The target was a DUF448 domain-containing protein from Desulfovibrio. Its site spanned helices, strands and loops, mixing hydrophobic patches with polar side chains and exposed backbone. The binder was a 116-residue nanobody, numbered here sequentially rather than by an antibody scheme.

Target sequence: MPRREDDAAPHVPMRMCVICRERRHKATLSRHVKDEQGNLIIDATMTRPGRGWYVCDRPECLTRFAKFRPGARRKGGKNV

Starting nanobody: QVQLQESGGGLVQAGGSLRLSCAASGNISSFLDIGWYRQAPGKEREFVAGILGTLTLYADSVKGRFTISRDNAKNTVYLQMNSLKPEDTAVYYCAARRRGSDYVYWGQGTQVTVSS

Co-folded model of the target and the binder:
Amino acid sequence: MPRREDDAAPHVPMRMCVICRERRHKATLSRHVKDEQGNLIIDATMTRPGRGWYVCDRPECLTRFAKFRPGARRKGGKNV
Amino acid sequence: QVQLQESGGGLVQAGGSLRLSCAASGNISSFLDIGWYRQAPGKEREFVAGILGTLTLYADSVKGRFTISRDNAKNTVYLQMNSLKPEDTAVYYCAARRRGSDYVYWGQGTQVTVSS
């Protein structure tokens, strides 16, 4: 049984889409991890170690995600 | 319930080609993501290629040699494998998740053996 503070609703695992920044149910997001070359690859089991990047499947988000480069990138910065 | 069944594996000479198929028992347009993974003896299963909506993704080791595609009318996802190397020898699995589910459907796997 959950504690008293859990009486509001069952815990729903939520994650943030890295593109649109909206929190969504984790089951509606695709988790990605870096491979050894720094490329984002799908982590279907959601169990691979390391930082995960989540993206929703909205077409706008997928278009931007294709160009997304995690790591040394800063908000508003570009690699020139 | 979704069932995934791989086919198209076999023995092939280095430099050759194979086309793997993953047939689904449901409408594949309802999947959040679907992809191919492989596991060589004594190694962990690794990502090969995947589709997320219109986005295709590849492991670096297969880029330029492998192409993932799908045919929604046939409920089938394909992996075209060209310029095969002995290092590509593995059991290849397809895996998929439906939107809104944590469950990952896995196929039974199909063996690909590349000999020199």
């Amino acid at each position: 049984m959950p504690r008293r503070e859990d009486d509001a609703a069952p815990h729903v695992p939520m994650r943030m889409c890295v593109i649109c920044r909206e929190r969504r149910h984790k089951a509606t997001l695709s988790r990605h991890v870096k491979d050894e070359q720094g490329n984002l690859i799908i982590d279907a089991t959601m169990t691979r170690p390391g930082r995960g990047w989540y993206v929703c499947d909205r077409p706008e988000c997928l278009t931007r995600f294709a160009k997304f480069r995690p790591g040394a990138r800063r908000k508003g910065g570009k690699n020139v | 319930q979704v069932q995934l069944q791989e086919s198209g594996g076999g023995l092939v000479q280095a430099g050759g080609s194979l086309r793997l198929s993953c047939a689904a028992s449901g409408n594949i347009s309802s999947f959040l993501d679907i992809g191919w993974y492989r596991q060589a003896p004594g190694k962990e299963r690794e990502f090969v290629a995947g589709i997320l909506g219109t986005l295709t993704l590849y492991a670096d080791s297969v880029k330029g040699r492998f192409t993932i595609s799908r045919d929604n009318a046939k409920n089938t996802v394909y992996l075209q494998m060209n310029s095969l190397k002995p290092e590509d020898t593995a059991v290849y699995y397809c895996a998929a998740r439906r939107r809104g589910s944590d469950y990952v459907y896995w196929g039974q796997g199909t063996q690909v053996t590349v000999s020199s």

All structures and effects on binding came from computational prediction, not from experiment. Each trial made one or more replacements in the parent, meaning the best design up to that point.

## Trial 1: Y58H

Y58, in the binder's CDR2, only grazed target I41. With Y58H, predicted binding came out about equal to the parent's, and the replacement was not kept. The histidine made no lasting contact, suggesting that this position contributed little.

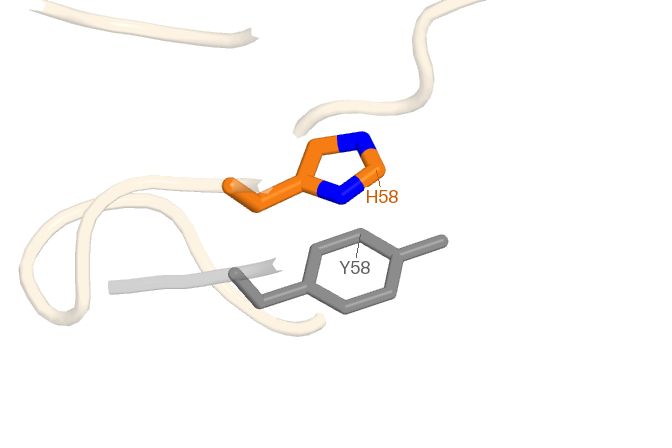
Y58H, with the old side chain gray and the new one orange; target residues, blue in other close-ups, are too distant to be drawn. Here and below, any dashes link polar atoms that lie close in one sampled model; a bond that most other predictions lack is treated as absent in the text.

## Trial 2: L32T

L32T changed a CDR1 leucine that rested against target L29, S30 and D57. The predicted outcome for binding was a steep decline. The variant could not be placed reliably on the target, so its contacts were unknown. The shorter, more polar threonine probably could not supply leucine's packing.

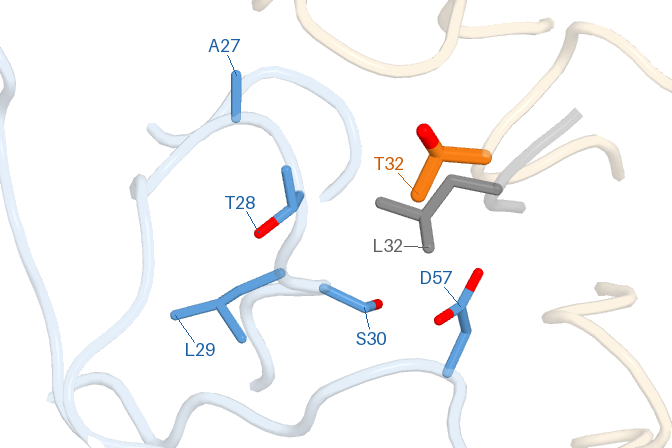
L32T with target A27, T28, L29, S30 and D57.

## Trial 3: S30R/D102L

The binder's S30, in CDR1, had no stable contact, and D102 in CDR3 just brushed target A27. With S30R/D102L engineered in, the nanobody was predicted to be a tighter partner, and it became the parent.

L102 packed against target K26, A27 and M46, while R30 found no steady partner and binder D33 lost its hydrogen bond to target S30. Leucine plausibly suited the nonpolar surface of alanine, methionine and the lysine stalk, although neither replacement was tested alone.

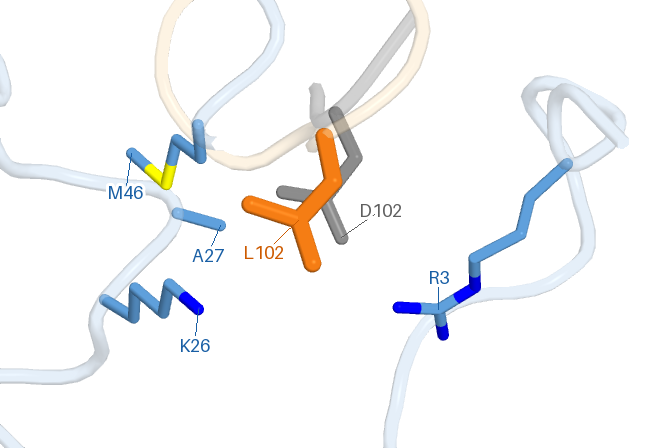
D102L with target R3, K26, A27 and M46.

## Trial 4: L32V

Binder L32 still lay against target L29, S30 and D57. The L32V replacement reduced predicted affinity. Valine reached only D57, and binder L102 lost touch with target K26. Binder D33 regained its hydrogen bond to target S30 and framework W106 packed against target T45, but these gains apparently did not offset the shorter side chain.

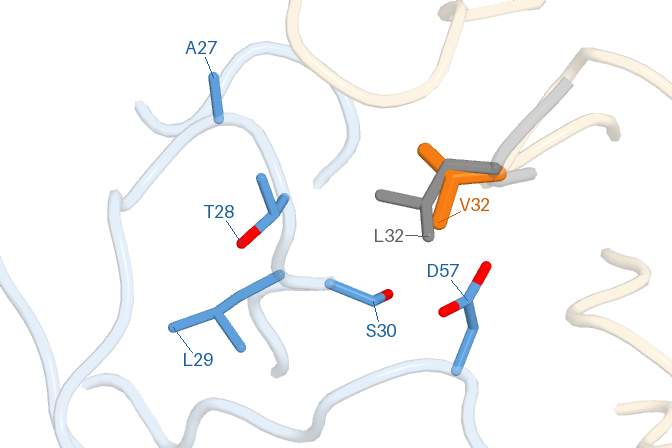
L32V with target A27, T28, L29, S30 and D57.

## Trial 5: L102F

L102 in CDR3 covered target K26, A27 and M46. The prediction for L102F was essentially unaltered binding, so leucine stayed. Phenylalanine held the same contacts and added target V12, which suggested that the patch had room for a ring but gained little from it.

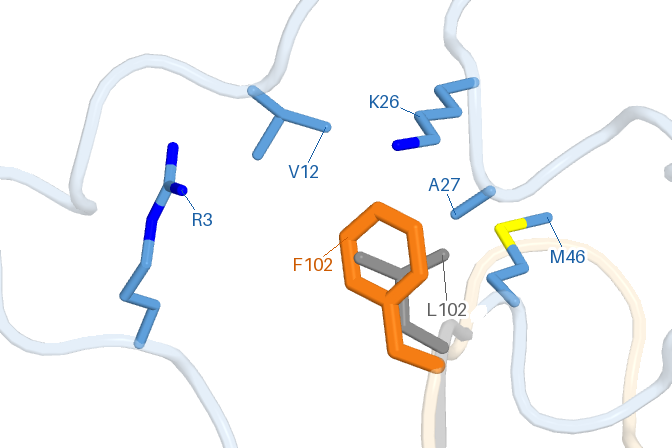
L102F with target R3, V12, K26, A27 and M46.

## Trial 6: L52Y/L55M

In CDR2, L52 touched target S30 and L62, and L55 sat against the target's helical F65 and A66. L52Y/L55M registered as a large regression from the parent in predicted binding.

Y52 hydrogen-bonded to the backbone of target S30, V55 and D57, and packed against those residues, C56 and L62. M55 retained only F65, and binder L32 lost target S30. The added contacts did not explain the decline. Burying a bulkier, more polar side chain may have been costly, but the methionine could also have been responsible.

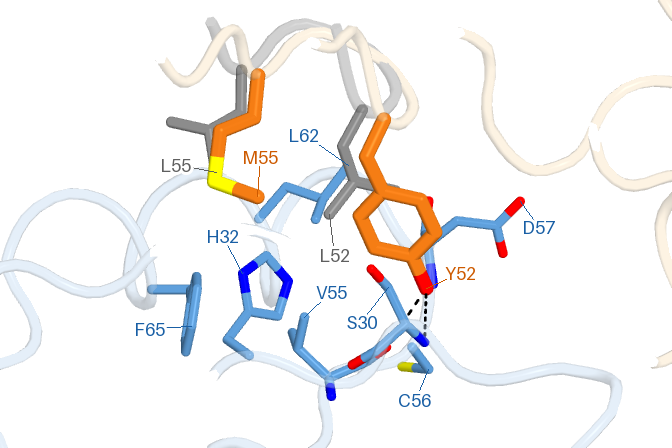
L52Y/L55M with target S30, H32, V55, C56, D57, L62 and F65.

## Trial 7: Y58L

Binder Y58 made only glancing contact with target I41. With Y58L, modelled binding came out level with the parent's, and tyrosine was retained. Like histidine, leucine had no persistent contact, consistent with a position at the margin of the interface.

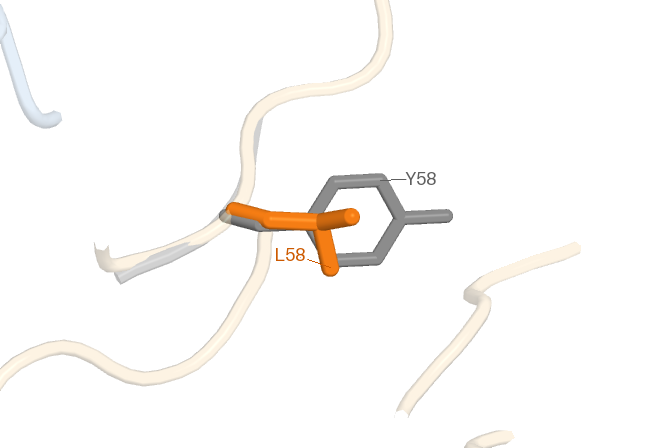
Y58L, with no target residue near enough to be drawn.

## Trial 8: R98N

R98N replaced a CDR3 arginine that formed a salt bridge with target E5. The computed outcome for binding was no appreciable change, and the parent stood. Asparagine gave up the bridge and merely skimmed target A27. The charge pair was probably worth little, as is common where water competes for both partners.

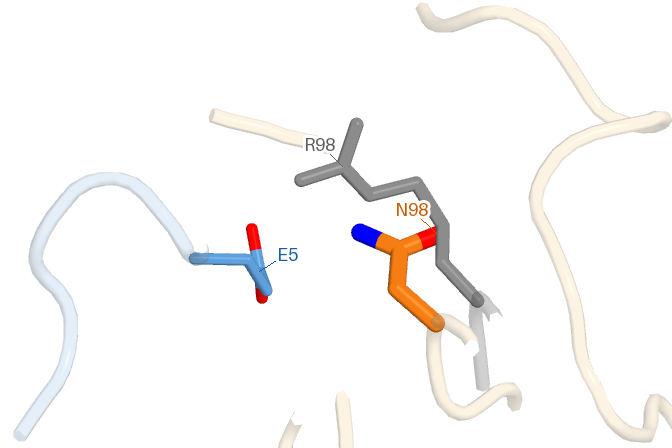
R98N with target E5.

## Trial 9: R97I

R97 in CDR3 hydrogen-bonded to the backbone of target A27 and L29. With R97I built in, the nanobody was predicted to be a far looser partner, and no dependable pose emerged. An isoleucine side chain cannot donate hydrogen bonds, so the replacement likely removed an anchor for the loop.

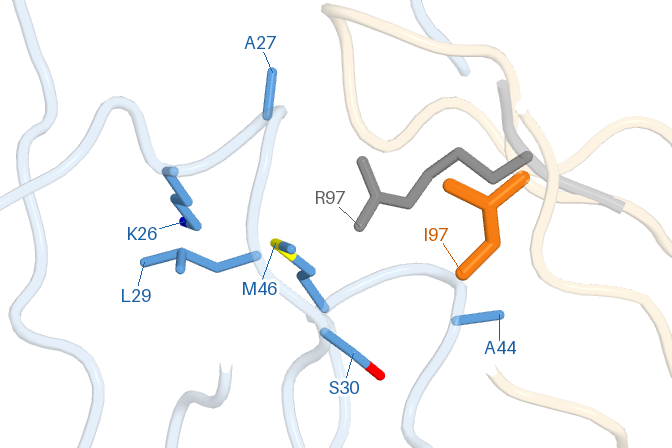
R97I laid onto the parent's pose, with target K26, A27, L29, S30, A44 and M46.

## Trial 10: D33E

D33 in CDR1 packed against target I42 and, in this parent, made no hydrogen bond to target S30. The D33E replacement enhanced predicted affinity and was carried forward alongside S30R/D102L.

E33 hydrogen-bonded to target S30 and packed against A44 in place of I42, while binder L32 lost its contact with that serine. The extra methylene probably let the same carboxylate group reach the serine more comfortably.

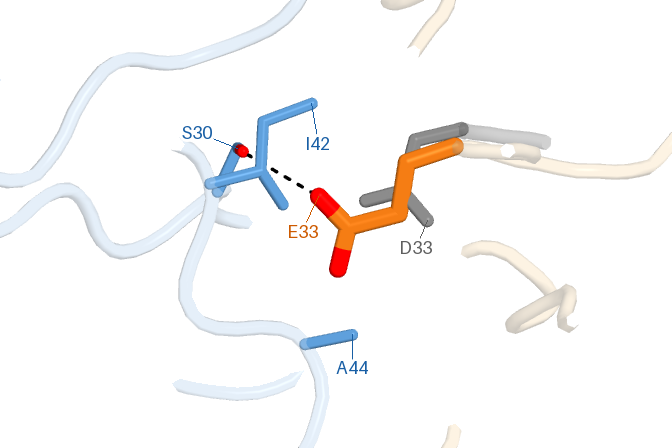
D33E with target S30, I42 and A44.

## Trial 11: Y105F

Y105 in CDR3 lay against target E5 and hydrogen-bonded to it. Modelling of Y105F returned about the same binding, and the parent was kept. Without the hydroxyl, the ring had no steady contact. As with binder R98, an interaction with E5 appeared dispensable.

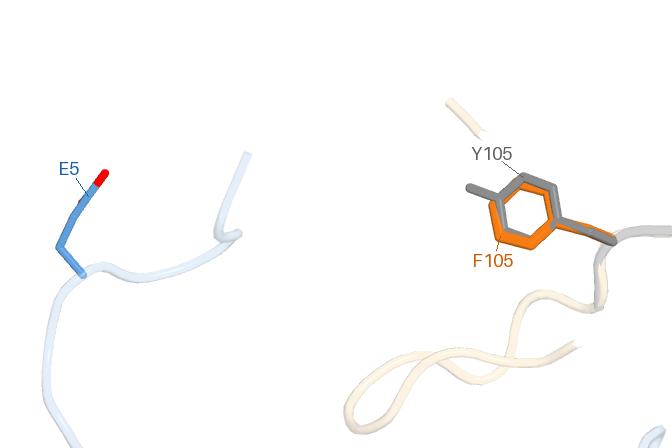
Y105F with target E5.

## Trial 12: L57D/Y105R

L57 in CDR2 rested on target I42, while binder Y105 engaged target E5. L57D/Y105R marked a regression from the parent in predicted binding.

The binder's new D57 touched target I41 and I42 and hydrogen-bonded to the I42 backbone, whereas R105 made no lasting contact. Placing a charge against two isoleucines may have cost more than the bond repaid, though the arginine's share was not isolated.

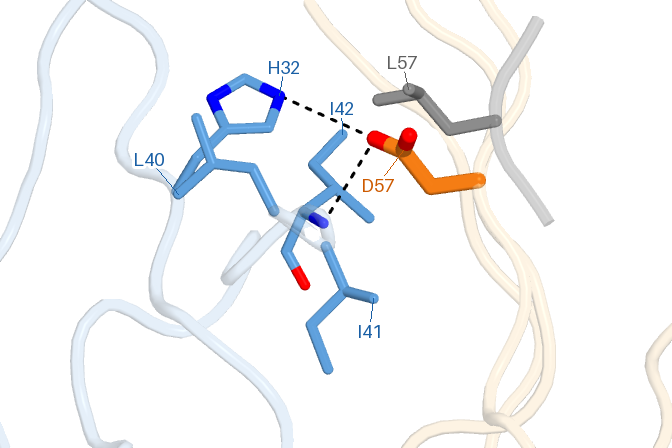
L57D with target H32, L40, I41 and I42.

## Trial 13: L32F/L52F

Binder L32 contacted target L29 and D57, and binder L52 contacted target S30 and L62. With L32F/L52F, predicted binding came out far weaker than the parent's. The complex was too uncertain for contacts to be assigned. Both positions stayed hydrophobic, so crowding by one or both rings was a plausible cause.

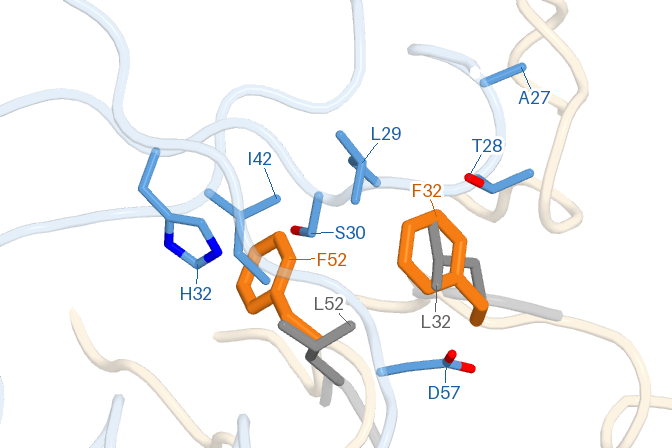
L32F/L52F laid onto the parent's pose, with target residues including L29, S30, H32, I42 and D57.

## Trial 14: E33L/L57A

E33L/L57A changed the glutamate that bonded to target S30 and touched A44, together with the leucine on target I42. The predicted outcome for binding was a large decline.

L33 packed against target I42 and A44 without the hydrogen bond, and A57 still touched I42. Losing the serine's polar partner, thinning the hydrophobic cover over I42, or both could have accounted for the drop.

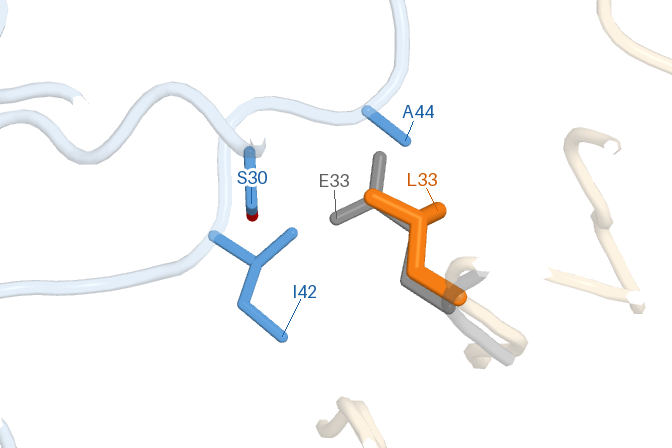
E33L with target S30, I42 and A44.

## Trial 15: R97K/G100F

In CDR3, R97 bonded to the backbone of target A27 and L29, and G100 shared a backbone-to-backbone hydrogen bond with A27. Carrying R97K/G100F, the nanobody was expected to be a looser partner.

K97 bonded instead to the backbone of target A44, a residue that binder E33 no longer touched. F100 preserved the A27 bond and added packing against target T28. Lysine's single amine probably could not reproduce the bridging of arginine's broad guanidinium group, although phenylalanine may also have strained the loop.

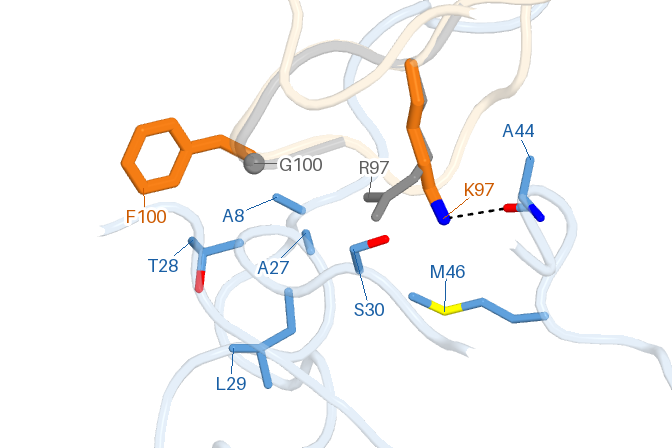
R97K/G100F with target residues including A27, T28, L29, S30 and A44.

## Trial 16: L32V

In the parent containing E33, binder L32 touched target L29 and D57. The L32V replacement reduced modelled affinity here too. Valine again kept only D57, and binder E33 lost its packing against target A44. The loss of target L29 in both backgrounds suggested that leucine's reach mattered.

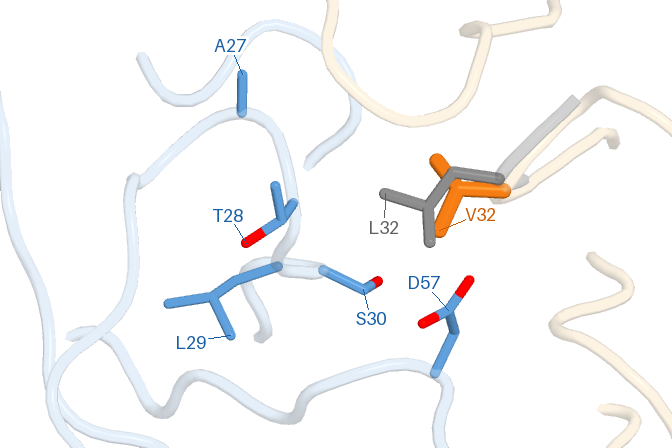
L32V with target A27, T28, L29, S30 and D57.

## Trial 17: L52W/R97K

Binder L52 sat against target S30 and L62, while R97 held the target backbone at A27 and L29. The prediction for L52W/R97K was severely impaired binding.

W52 spread across target S30, H32, V55, L62 and F65. K97 again switched to the backbone of target A44, and framework D60 lost a hydrogen bond to target N39. Either replacement could have done the damage, but the result fitted both a size limit at binder position 52 and a need for arginine at 97.

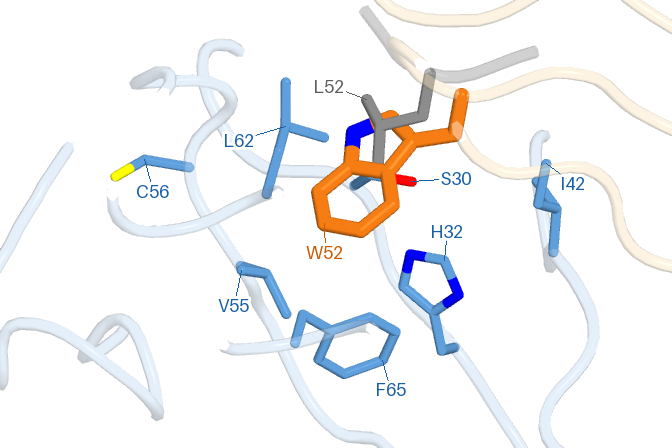
L52W with target S30, H32, I42, V55, C56, L62 and F65.

## Trial 18: L102I

Binder L102 lay on target K26, A27 and M46. L102I registered no real change in computed binding and was not adopted. Isoleucine kept target A27 and traded the other contacts for P2 and V12. Together with the phenylalanine result, this suggested that hydrophobic character mattered more here than exact shape.

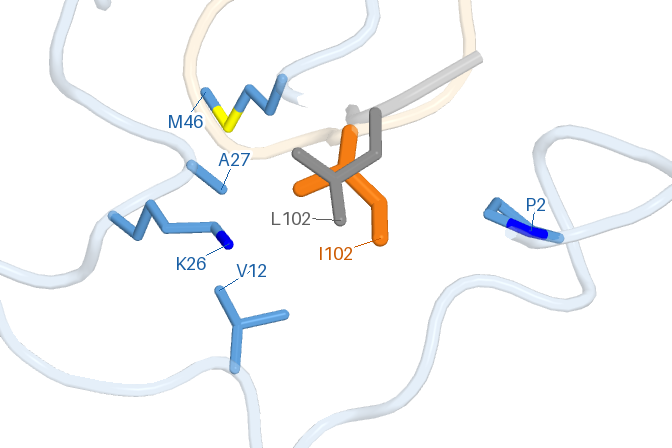
L102I with target P2, V12, K26, A27 and M46.

## Trial 19: R97E/G100L

Binder R97 and G100 both hydrogen-bonded to the backbone of target A27, with R97 also reaching L29. With R97E/G100L, predicted binding came out much weaker than the parent's, and no reliable arrangement of the complex was found. Glutamate would be a poor partner for backbone carbonyls, in line with the other losses at position 97, though the effect of L100 could not be separated.

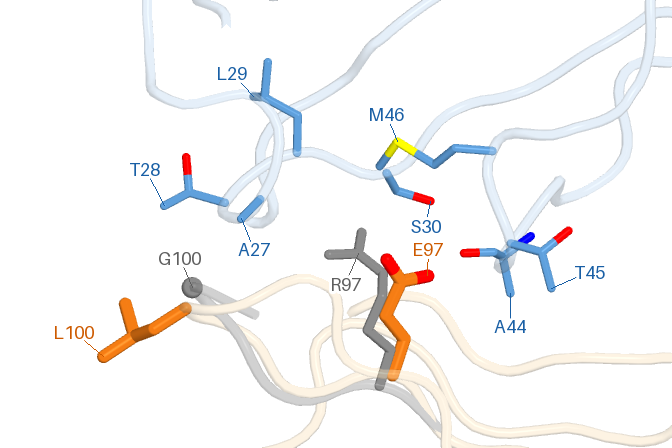
R97E/G100L laid onto the parent's pose, with target A27, T28, L29, S30, A44, T45 and M46.

## The resulting design

The best design was that of trial 10, carrying S30R/D33E/D102L. Its predicted binding was far better than the starting nanobody's, and its interface was modelled with confidence.

Final sequence: QVQLQESGGGLVQAGGSLRLSCAASGNISRFLEIGWYRQAPGKEREFVAGILGTLTLYADSVKGRFTISRDNAKNTVYLQMNSLKPEDTAVYYCAARRRGSLYVYWGQGTQVTVSS

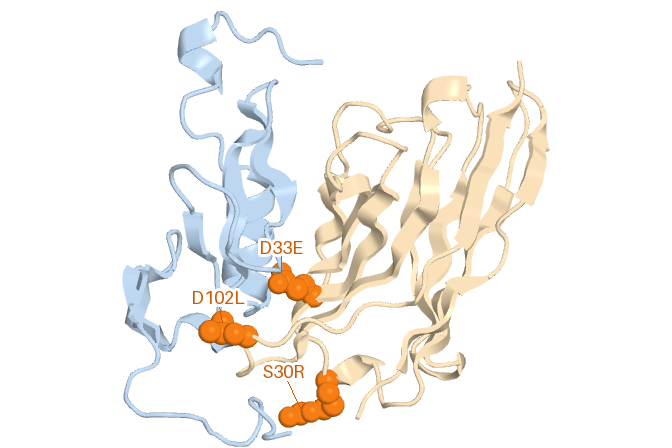
The final complex, with the target pale blue, the binder pale orange and the S30R/D33E/D102L side chains as orange spheres.

## What the predictions favored

The predictions favored a close fit around target A27 to S30. On the binder, that meant arginine at 97 to bond with the backbone of A27 and L29, glutamate at 33 to reach target S30, and leucine at 32 to span target L29 and D57. Leucine also remained the preferred residue at 52, against target S30 and L62.

Around this core, the favored design placed L55 on target F65 and A66, L57 on target I42, and a hydrophobic residue at 102 beside target A27, where leucine, isoleucine and phenylalanine served about equally. Framework F47 on target I41 and I42, and the salt bridge from binder R99 to target D57, were present but never tested. Binder position 58 tolerated change, and the contacts from 98 and 105 to target E5 could each be lost with little effect.

The predictions argued against shortening binder L32 or replacing R97. On the less certain evidence of paired replacements, they also disfavored aromatic rings at 32 or 52, a nonpolar residue at 33, and a charged or very small one at 57. Extra contacts alone were a poor guide, since tyrosine and tryptophan at 52 touched more of the target in designs predicted to bind far less well.